This talk concerns the ErfK/YbiS/YcfS/YnhG family protein from Kutzneria sp., shown as a sequence that may be only one of its domains.

Target sequence: MLLPDRPNSSTGWLAVDDRVTTAHTPYVITVDRATFTLTLLRDGAQVGRWTVGVGKLAAQGGKPESITPVGRTFVLGDVLEAHPTYSPVILPLGVHSNVFSSYGGGPGEVGVHSWPTSTVYGQNSSDGCIRVPLDALQVLSTTVPLGTAVLIT

Starting minibinder: QLRDYEIDLEPEKLPDGSWHVRARARDLDTGEERDIYFKLAEPNSPNAEQIVRDDARHLARMTANRRWQ

Folding the sequences together gives this model.
């Protein structure tokens, strides 16, 4: 079990559990909630950048679970339905808990997926998921290995 | 509120080390069934299949309940 640094819990930082085998990959995904920007880095260089939607804030009537958490996480996998509704694939992120007695990090309630309308991008519009344009989703789902780090600020 | 589902899982470890899981989720109230497919990273644990099953079950409940919002 790896226990990365845990900053002040009032800041919302979550430590990444290496509960899954993470390959050393040249890719990192960053999400800046304040600027609504998802960036794909390869060896530290930007190879993609998109305006995204993130979770609602408390001032906008968002519940605590609607806030997209800050911290380091990773791409846990992909999810496909036989008849998808609004996104052809969903990329669930791994989630860490400050209470490790519940088996550490596991599948989270935050995923990366597309949305049928573009009005959600650049907004605190979701219930926690990171909503990306379809072309971003296609790049991410075909380019990054499972276990790729996702850094949310 | 999450709806209750009966979930059957068929995990398969792939040659590349990842896991494919077919989940069949049946709504216990209506009987409607949904097929959900996962590709999941190999857990860093000697209990990998059980972790994959647990993760897939949770993700299947989330997906069937349309919780990816």
């Amino acid at each position: 079990m790896l226990l990365p640094d845990r900053p002040n819990s009032s800041t919302g930082w979550l430590a990444v559990d290496d509960r899954v085998t993470t390959a050393h990959t040249p890719y990192v995904i960053t999400v800046d909630r304040a600027t609504f920007t998802l960036t794909l880095l390869r060896d530290g260089a930007q190879v993609g950048r998109w305006t995204v939607g993130v979770g609602k804030l408390a001032a906008q009537g968002g519940k605590p679970e609607s806030i997209t958490p800050v911290g380091r996480t990773f791409v846990l996998g992909d999810v496909l339905e036989a008849h998808p509704t609004y996104s052809p694939v969903i990329l669930p992120l791994g989630v860490h808990s400050n209470v490790f007695s519940s088996y550490g990090g596991g599948p989270g309630e935050v995923g990366v997926h597309s949305w049928p309308t573009s009005t959600v991008y650049g907004q605190n519009s979701s219930d926690g998921c990171i909503r990306v344009p379809l072309d971003a989703l296609q790049v991410l789902s075909t380019t990054v290995p499972l276990g790729t780090a996702v850094l949310i600020t | 509120q999450l709806r209750d589902y009966e979930i059957d899982l068929e995990p398969e470890k792939l040659p590349d080390g990842s896991w494919h899981v077919r989940a069949r989720a049946r709504d216990l109230d209506t009987g409607e069934e949904r097929d959900i497919y996962f590709k999941l990273a190999e857990p860093n644990s000697p209990n990998a299949e059980q972790i994959v099953r647990d993760d897939a079950r949770h993700l299947a409940r989330m997906t069937a309940n349309r919780r990816w919002q």

Every structure and outcome here was computed, not measured, so please hear each statement about binding as a prediction drawn from a model.

## Variant 1: L to I at position 40

The first substitution was L to I at position 40, on the binder's third strand. In the template, L40 rested against the target's L76. Shown here was the binder carrying that change, which was predicted to match the template in binding the target, so the template stayed as it was. I40 made only light contact with the target's L76, G77, H96 and L146. Elsewhere, the binder's P43 and I51 moved against H96, while its W68 lost contacts with E109, V110 and C129. L and I are both nonpolar and alike in size, which probably explains the small effect.

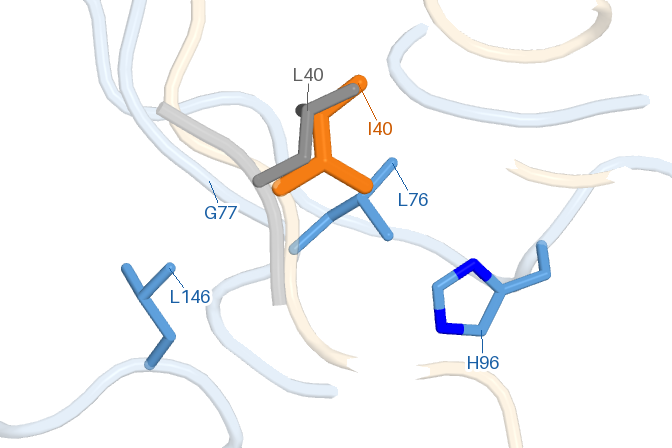
Close-up of L to I at position 40, with the old side chain in gray, the new one in orange and the target's L76, G77, H96 and L146 in blue. Each close-up shows one of several predicted models, with close polar atoms joined by dashes; only those that persist from model to model count as bonds in the text.

## Variant 2: I to W at position 36

Next came I to W at position 36, also on strand 3. I36 had only light contact with the target's V79, L80 and E81. For this variant, predicted affinity for the target fell far below the template's, and the substitution was dropped. W36 pressed against E81, but the binder's R34 lost its salt bridge with that same E81, and K39 lost a backbone H-bond to D78. W is much larger than I, so a likely reading is that its bulk disturbed neighboring contacts along the strand.

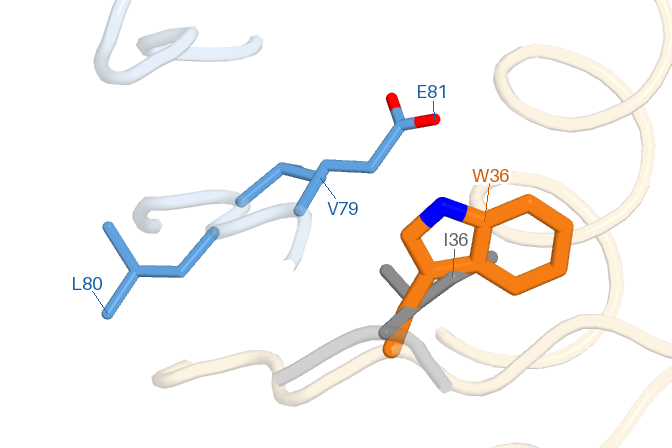
Close-up of I to W at position 36, with the target's V79, L80 and E81.

## Variant 3: L to Y at position 59

We then moved to the binder's helix, with L to Y at position 59. L59 sat against the target's P92. If this substitution went ahead, the template was expected to be matched as a binder of the target, no more, so L59 was kept. Y59 held the contact with P92 and added one with L76, and the binder's R67 formed a salt bridge with the target's E109. Y keeps a large, partly nonpolar ring, which may be why it could stand in for L here. The added contacts brought no predicted gain.

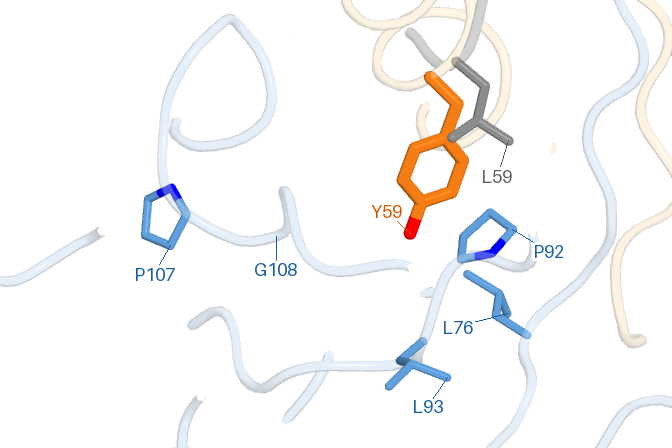
Close-up of L to Y at position 59, with the target's L76, P92, L93, P107 and G108.

## Variant 4: I to L at position 36 and L to K at position 40

This variant carried two substitutions on strand 3: I to L at position 36 and L to K at position 40. I36 lightly touched the target's V79, L80 and E81, and L40 lay against L76. The pair was predicted to underperform the template by a wide margin, and neither change was carried forward. L36 rested on E81. K40 still reached L76, but now sat near the target's R19, another positive charge. The binder's A41 lost its backbone-to-backbone H-bond with L76, and T63 lost its contact with E81. Repulsion between K40 and R19 may have contributed, but the two substitutions cannot be separated.

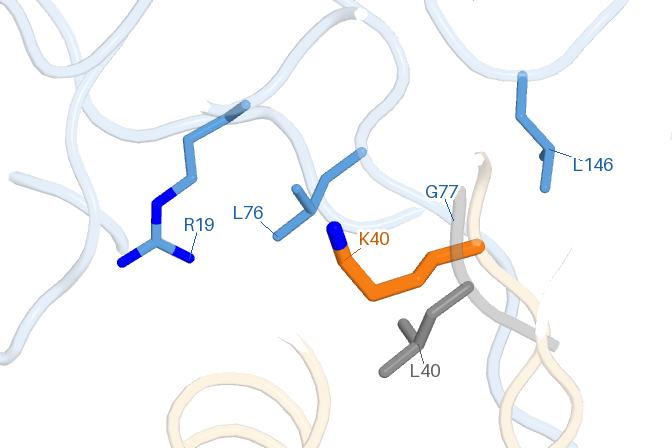
Close-up of L to K at position 40, with the target's R19, L76, G77 and L146.

## Variant 5: K to S at position 39 and L to W at position 59

Here K to S at position 39, on strand 3, was joined by L to W at position 59, on the helix. K39 shared backbone H-bonds with the target's D78 and lay along L146; L59 touched P92. Predicted affinity fell relative to the template, which remained unchanged. S39 kept a backbone-to-backbone H-bond with D78 and added one from its side chain, but lost L146. W59 spread over L76, G77, V79 and P92. The short S giving up a nonpolar contact could be part of the story, and so could the bulk of W; this variant cannot tell us which.

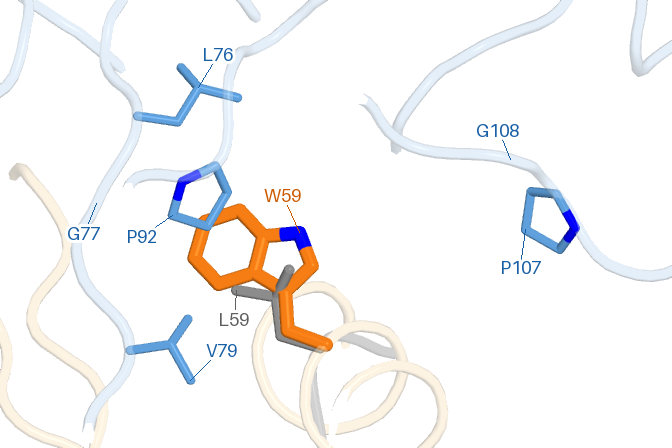
Close-up of L to W at position 59, with the target's L76, G77, V79, P92, P107 and G108.

## Variant 6: K to R at position 39

Position 39 came up again, this time alone, as K to R. The template's K39 had backbone H-bonds with the target's D78 and side-chain contact with L146. With this substitution in place, the template was predicted to be outperformed as a binder of the target, so R39 was carried forward into a new template. R39 kept all of those contacts and added a salt bridge with D78. Both K and R are positive and suit a negative D; the pairing that appeared with R may have helped.

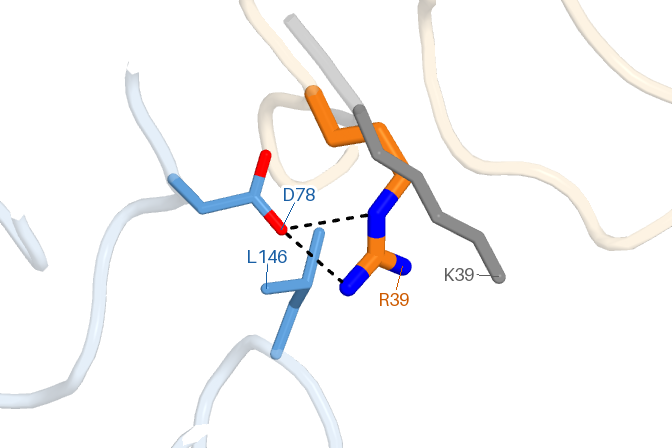
Close-up of K to R at position 39, with the target's D78 and L146.

## Variant 7: R to K at position 34

On the R39 template, the substitution was R to K at position 34, near the start of strand 3. R34 had formed a salt bridge with the target's E81. The variant was predicted to match the template in binding the target, and R34 stayed. K34 made no lasting contact with the target at all. It keeps the positive charge, so some general attraction to E81 may remain, but the level outcome suggests that the salt bridge itself was not decisive.

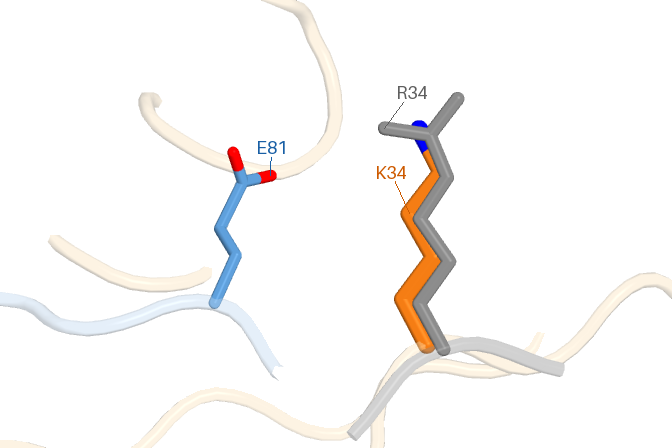
Close-up of R to K at position 34, with the target's E81.

## Variant 8: R to Y at position 61

Next was R to Y at position 61, on the helix. R61 had no lasting contact with the target. Predicted affinity stayed level with the template's, and the template was kept. Y61 found no lasting contact either. Small changes appeared elsewhere: the binder's N44 made an H-bond to the backbone of the target's D18, and L59 touched P107. A side chain that does little at the interface before or after the swap would be expected to matter little.

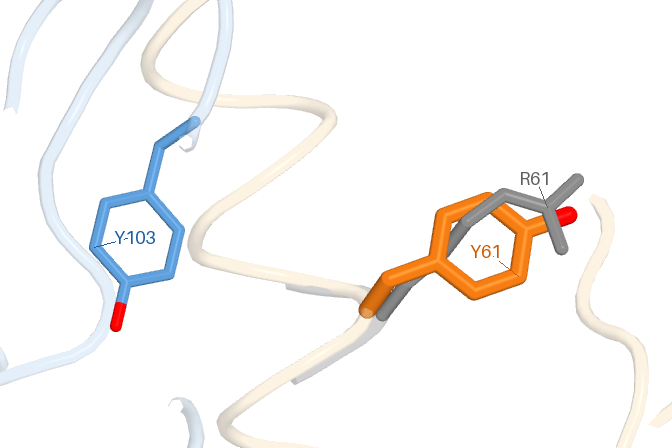
Close-up of R to Y at position 61, with the target's Y103.

## Variant 9: R to V at position 39 and P to M at position 43

Two substitutions came together here: R to V at position 39 on strand 3, and P to M at position 43 in the loop that follows. R39 had its salt bridge and backbone H-bonds with the target's D78, plus contact with L146; P43 only grazed R19. If both went ahead, the template was predicted to be much the better binder of the target, so it was retained. V39 kept just one backbone-to-backbone H-bond with D78, and M43 lightly met R19, V20 and L76. V cannot offer D78 a charge, but with two changes at once the cause of so large a drop stays open.

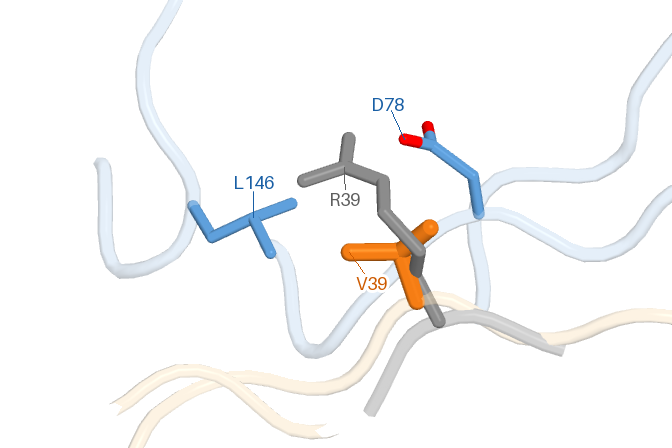
Close-up of R to V at position 39, with the target's D78 and L146.

## Variant 10: D to L at position 55

Back on the helix, the substitution was D to L at position 55. In the template, D55 only skimmed the target's L76 and S97. Shown here was the binder with L55, predicted to match the template in binding the target; D55 was kept. L55 settled against L76, a sensible nonpolar pairing. That gain may have been offset by the loss of a polar side chain near S97, though the contacts do not settle the matter.

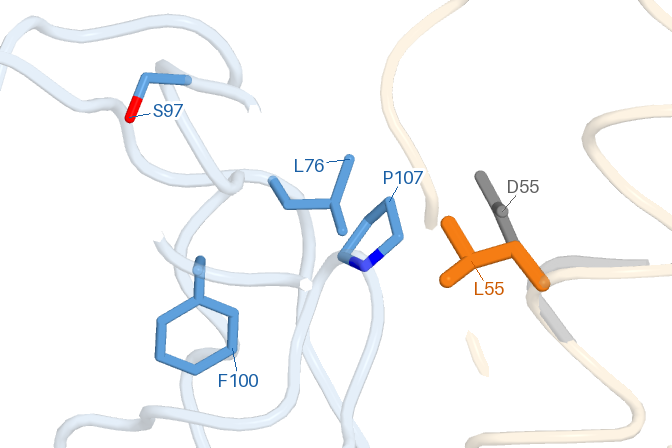
Close-up of D to L at position 55, with the target's L76, S97, F100 and P107.

## Variant 11: D to M at position 55

The same position was then changed from D to M, again replacing a residue that only skimmed L76 and S97. For this variant, predicted affinity for the target stayed level, and the template did not change. M55 reached the target's L76, V95 and F100, all nonpolar, and the binder's H58 came against E109. The binder as a whole also sat somewhat differently on the target. That shift makes a one-to-one comparison of contacts unsafe, and they do not explain why the added nonpolar contact brought no gain.

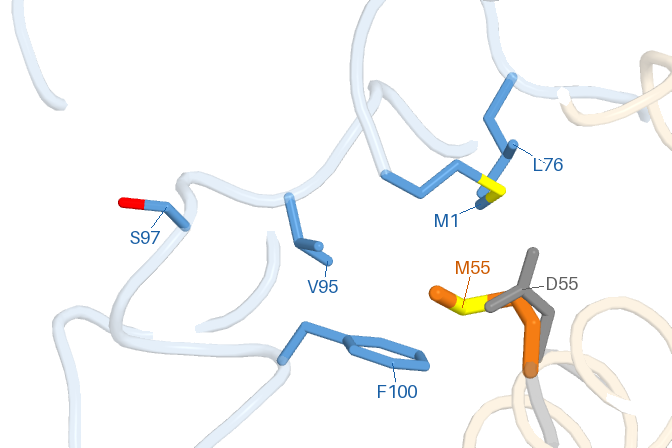
Close-up of D to M at position 55, with the target's M1, L76, V95, S97 and F100.

## Variant 12: I to V at position 36 and Q to Y at position 69

This pair joined I to V at position 36, on strand 3, with Q to Y at position 69, the binder's last residue. I36 lightly touched the target's V79, L80 and E81. Q69 shared a backbone-to-backbone H-bond with D127, lay against it, and made a backbone H-bond to R131. With both changes, the template was predicted to remain the better binder, and it was kept. V36 retained the same light contacts. Y69 kept D127 but lost R131, while the neighboring W68 lost a backbone H-bond to H113 and its contact with C129. The visible losses cluster at the chain end, perhaps because Y is bulkier than Q, but V36 cannot be cleared.

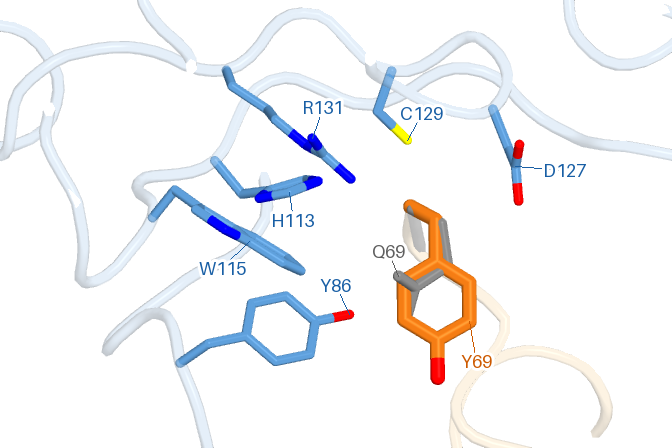
Close-up of Q to Y at position 69, with the target's Y86, H113, W115, D127, C129 and R131.

## Variant 13: H to L at position 58 and R to L at position 66

Two substitutions to L followed, H to L at position 58 on the helix and R to L at position 66 in the loop after it. H58 rested on the target's F100, and R66 grazed T85. The variant was predicted to match the template in binding the target, and neither change was adopted. L58 still lay on F100, and L66 still grazed T85. Nonpolar L is a natural partner for F, which may be why that contact survived the loss of H.

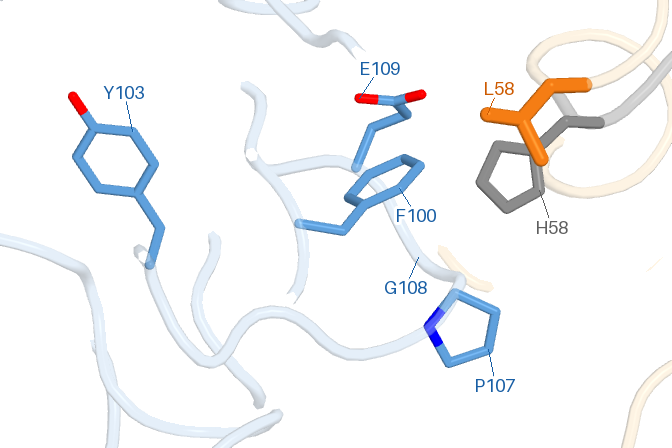
Close-up of H to L at position 58, with the target's F100, Y103, P107, G108 and E109.

## Variant 14: R to H at position 39

Position 39 returned with R to H. The template's R39 had the salt bridge and backbone H-bonds with the target's D78, and lay along L146. Predicted affinity for the target stayed level, and R39 remained in the template. H39 kept one backbone-to-backbone H-bond with D78 and the contact with L146, but not the salt bridge. H is often uncharged, so it is a less dependable partner for D. The level outcome suggests that the salt bridge was worth little on its own.

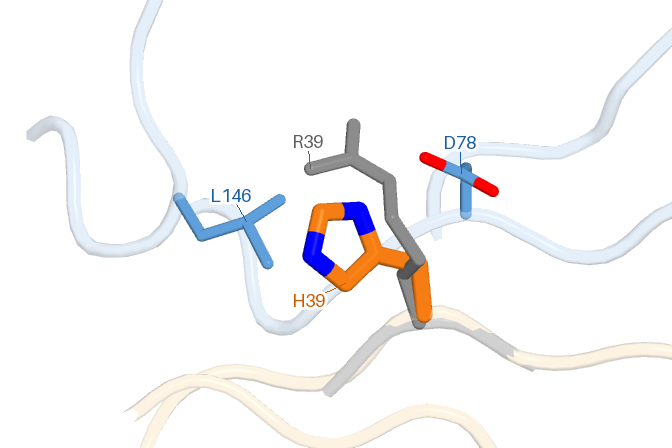
Close-up of R to H at position 39, with the target's D78 and L146.

## Variant 15: Y to H at position 37

Y to H at position 37 came next, in the middle of strand 3. Y37 met the target through a backbone-to-backbone H-bond with L80. If this substitution went ahead, the template was expected to be matched as a binder of the target, so Y37 was left in place. H37 kept the same H-bond. Since that contact runs through the backbone, a change of side chain would plausibly leave it alone.

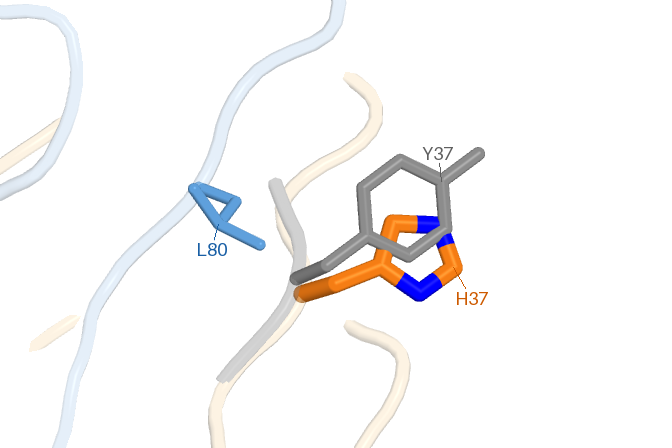
Close-up of Y to H at position 37, with the target's L80.

## Variant 16: E to T at position 42

The substitution here was E to T at position 42, in the loop after strand 3. E42 made slight contact with the target's R19. The variant carrying T42 was predicted to match the template in binding the target, and E42 was kept. T42 made slight contact with V20 instead, and the binder's L59 gained a contact with P107. E could in principle attract the positive R19, but so light a contact probably contributed little.

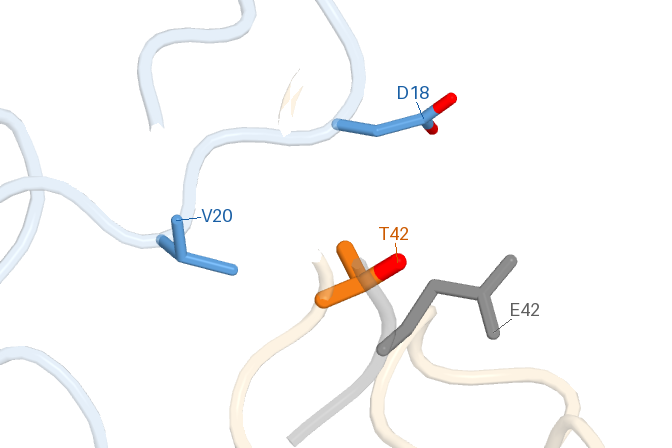
Close-up of E to T at position 42, with the target's D18 and V20.

## Variant 17: R to A at position 39

At position 39 again, R was replaced by A, removing nearly the whole side chain that had reached the target's D78 and L146. Predicted affinity for the target stayed level with the template's, and R39 was retained. A39 kept only the backbone-to-backbone H-bond with D78, while the binder's N44 made an H-bond to the backbone of D18. This suggests that much of what position 39 needs is supplied by the backbone, with the side chain adding modestly at most.

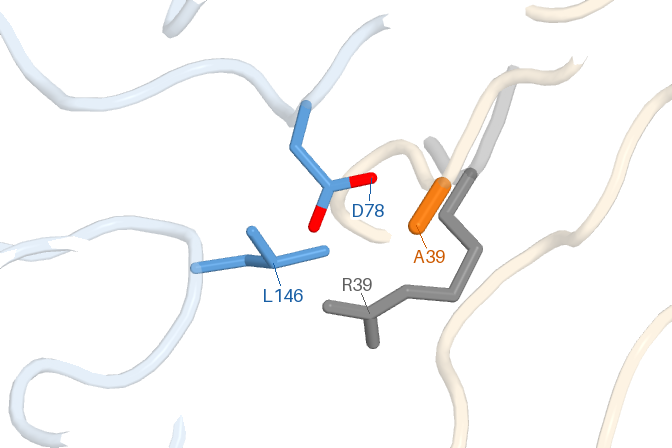
Close-up of R to A at position 39, with the target's D78 and L146.

## Variant 18: L to Y at position 59

L to Y at position 59 was tried once more, now with R39 present. L59 again sat against the target's P92. With Y59 the template was predicted to be matched as a binder of the target, and L59 stayed. As before, Y59 touched both L76 and P92, though this time no new salt bridge appeared elsewhere. The likely reason is also unchanged: Y offers enough nonpolar surface to replace L.

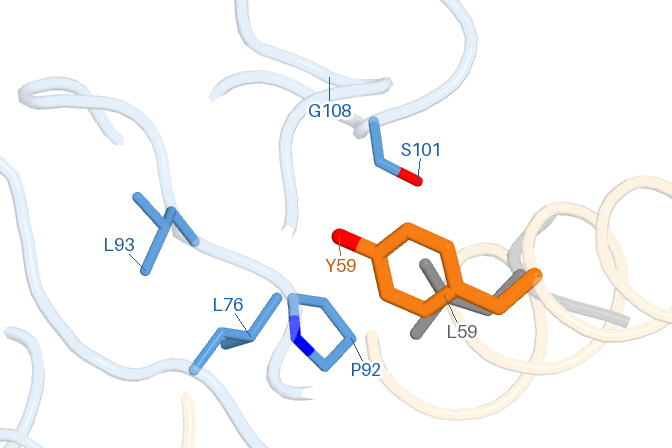
Close-up of L to Y at position 59 on the R39 template, with the target's L76, P92, L93, S101 and G108.

## Variant 19: F to I at position 38 and E to P at position 42

This variant combined F to I at position 38, on strand 3, with E to P at position 42, in the following loop. F38 lay against the target's V79, and E42 grazed R19. Together they were predicted to outperform the template in binding the target, and both were carried forward. I38 kept V79, and P42 came to rest on W13. Nearby, the binder's L40 and P43 touched H96, and A41 made a backbone H-bond to it. Nonpolar P beside the aromatic W13 is a plausible help, but credit must be shared between the two substitutions.

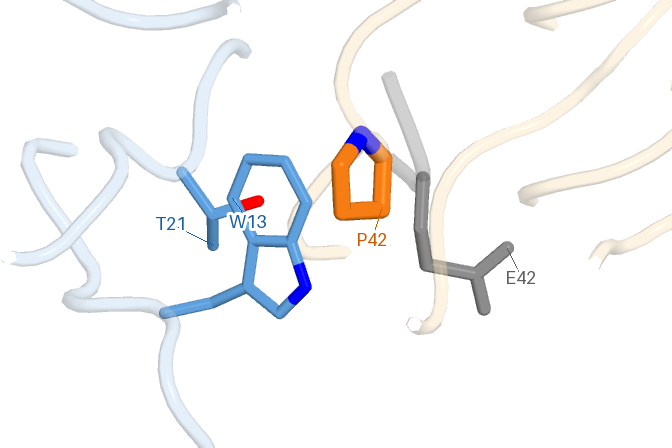
Close-up of E to P at position 42, with the target's W13 and T21.

## The overall best

The overall best was this last template, carrying F38I, K39R and E42P, and predicted to bind better than the starting design.

Final binder sequence: QLRDYEIDLEPEKLPDGSWHVRARARDLDTGEERDIYIRLAPPNSPNAEQIVRDDARHLARMTANRRWQ

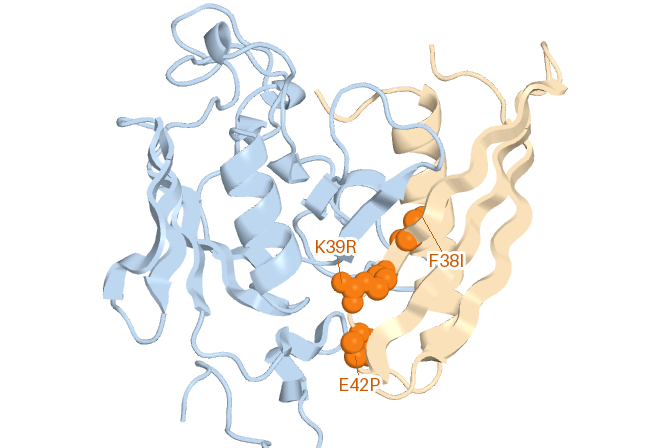
The whole final complex, with the target in pale blue, the binder in pale orange and the side chains that differ from the start as orange spheres.

## What this target wants from a binder

The predictions favor a binder whose third strand pairs with the target's edge from L76 to A82. Binder positions 35, 37, 39 and 41 carry that pairing through their backbones, so side chains at 37 and 39 have some freedom. At 39, R was favored over K, yet H and A both matched R; a positive charge near D78 looks useful rather than essential. The salt bridge from R34 to E81 also looks dispensable, since K34 held level without it.

Between those positions, the predictions favor modest nonpolar side chains. Keep I at 36: W alone was strongly disfavored, while L and V appeared only in losing pairs. At 40, L or I serves, and a positive charge near the target's R19 is best avoided, though K was tested only alongside another change. I38 against V79 and P42 against W13 belong to a winning pair, so they are best kept together.

On the helix, position 59 wants nonpolar surface against P92, from L or Y; W came only in a losing pair. Position 55 tolerated D, L and M, and 61 accepted Y in place of R. At the chain end, W68 sits among I90, P92, V110 and C129 and was never varied, so its importance is inferred from contacts alone. Q69 is the cautious choice beside it, since Y69 featured in a losing pair.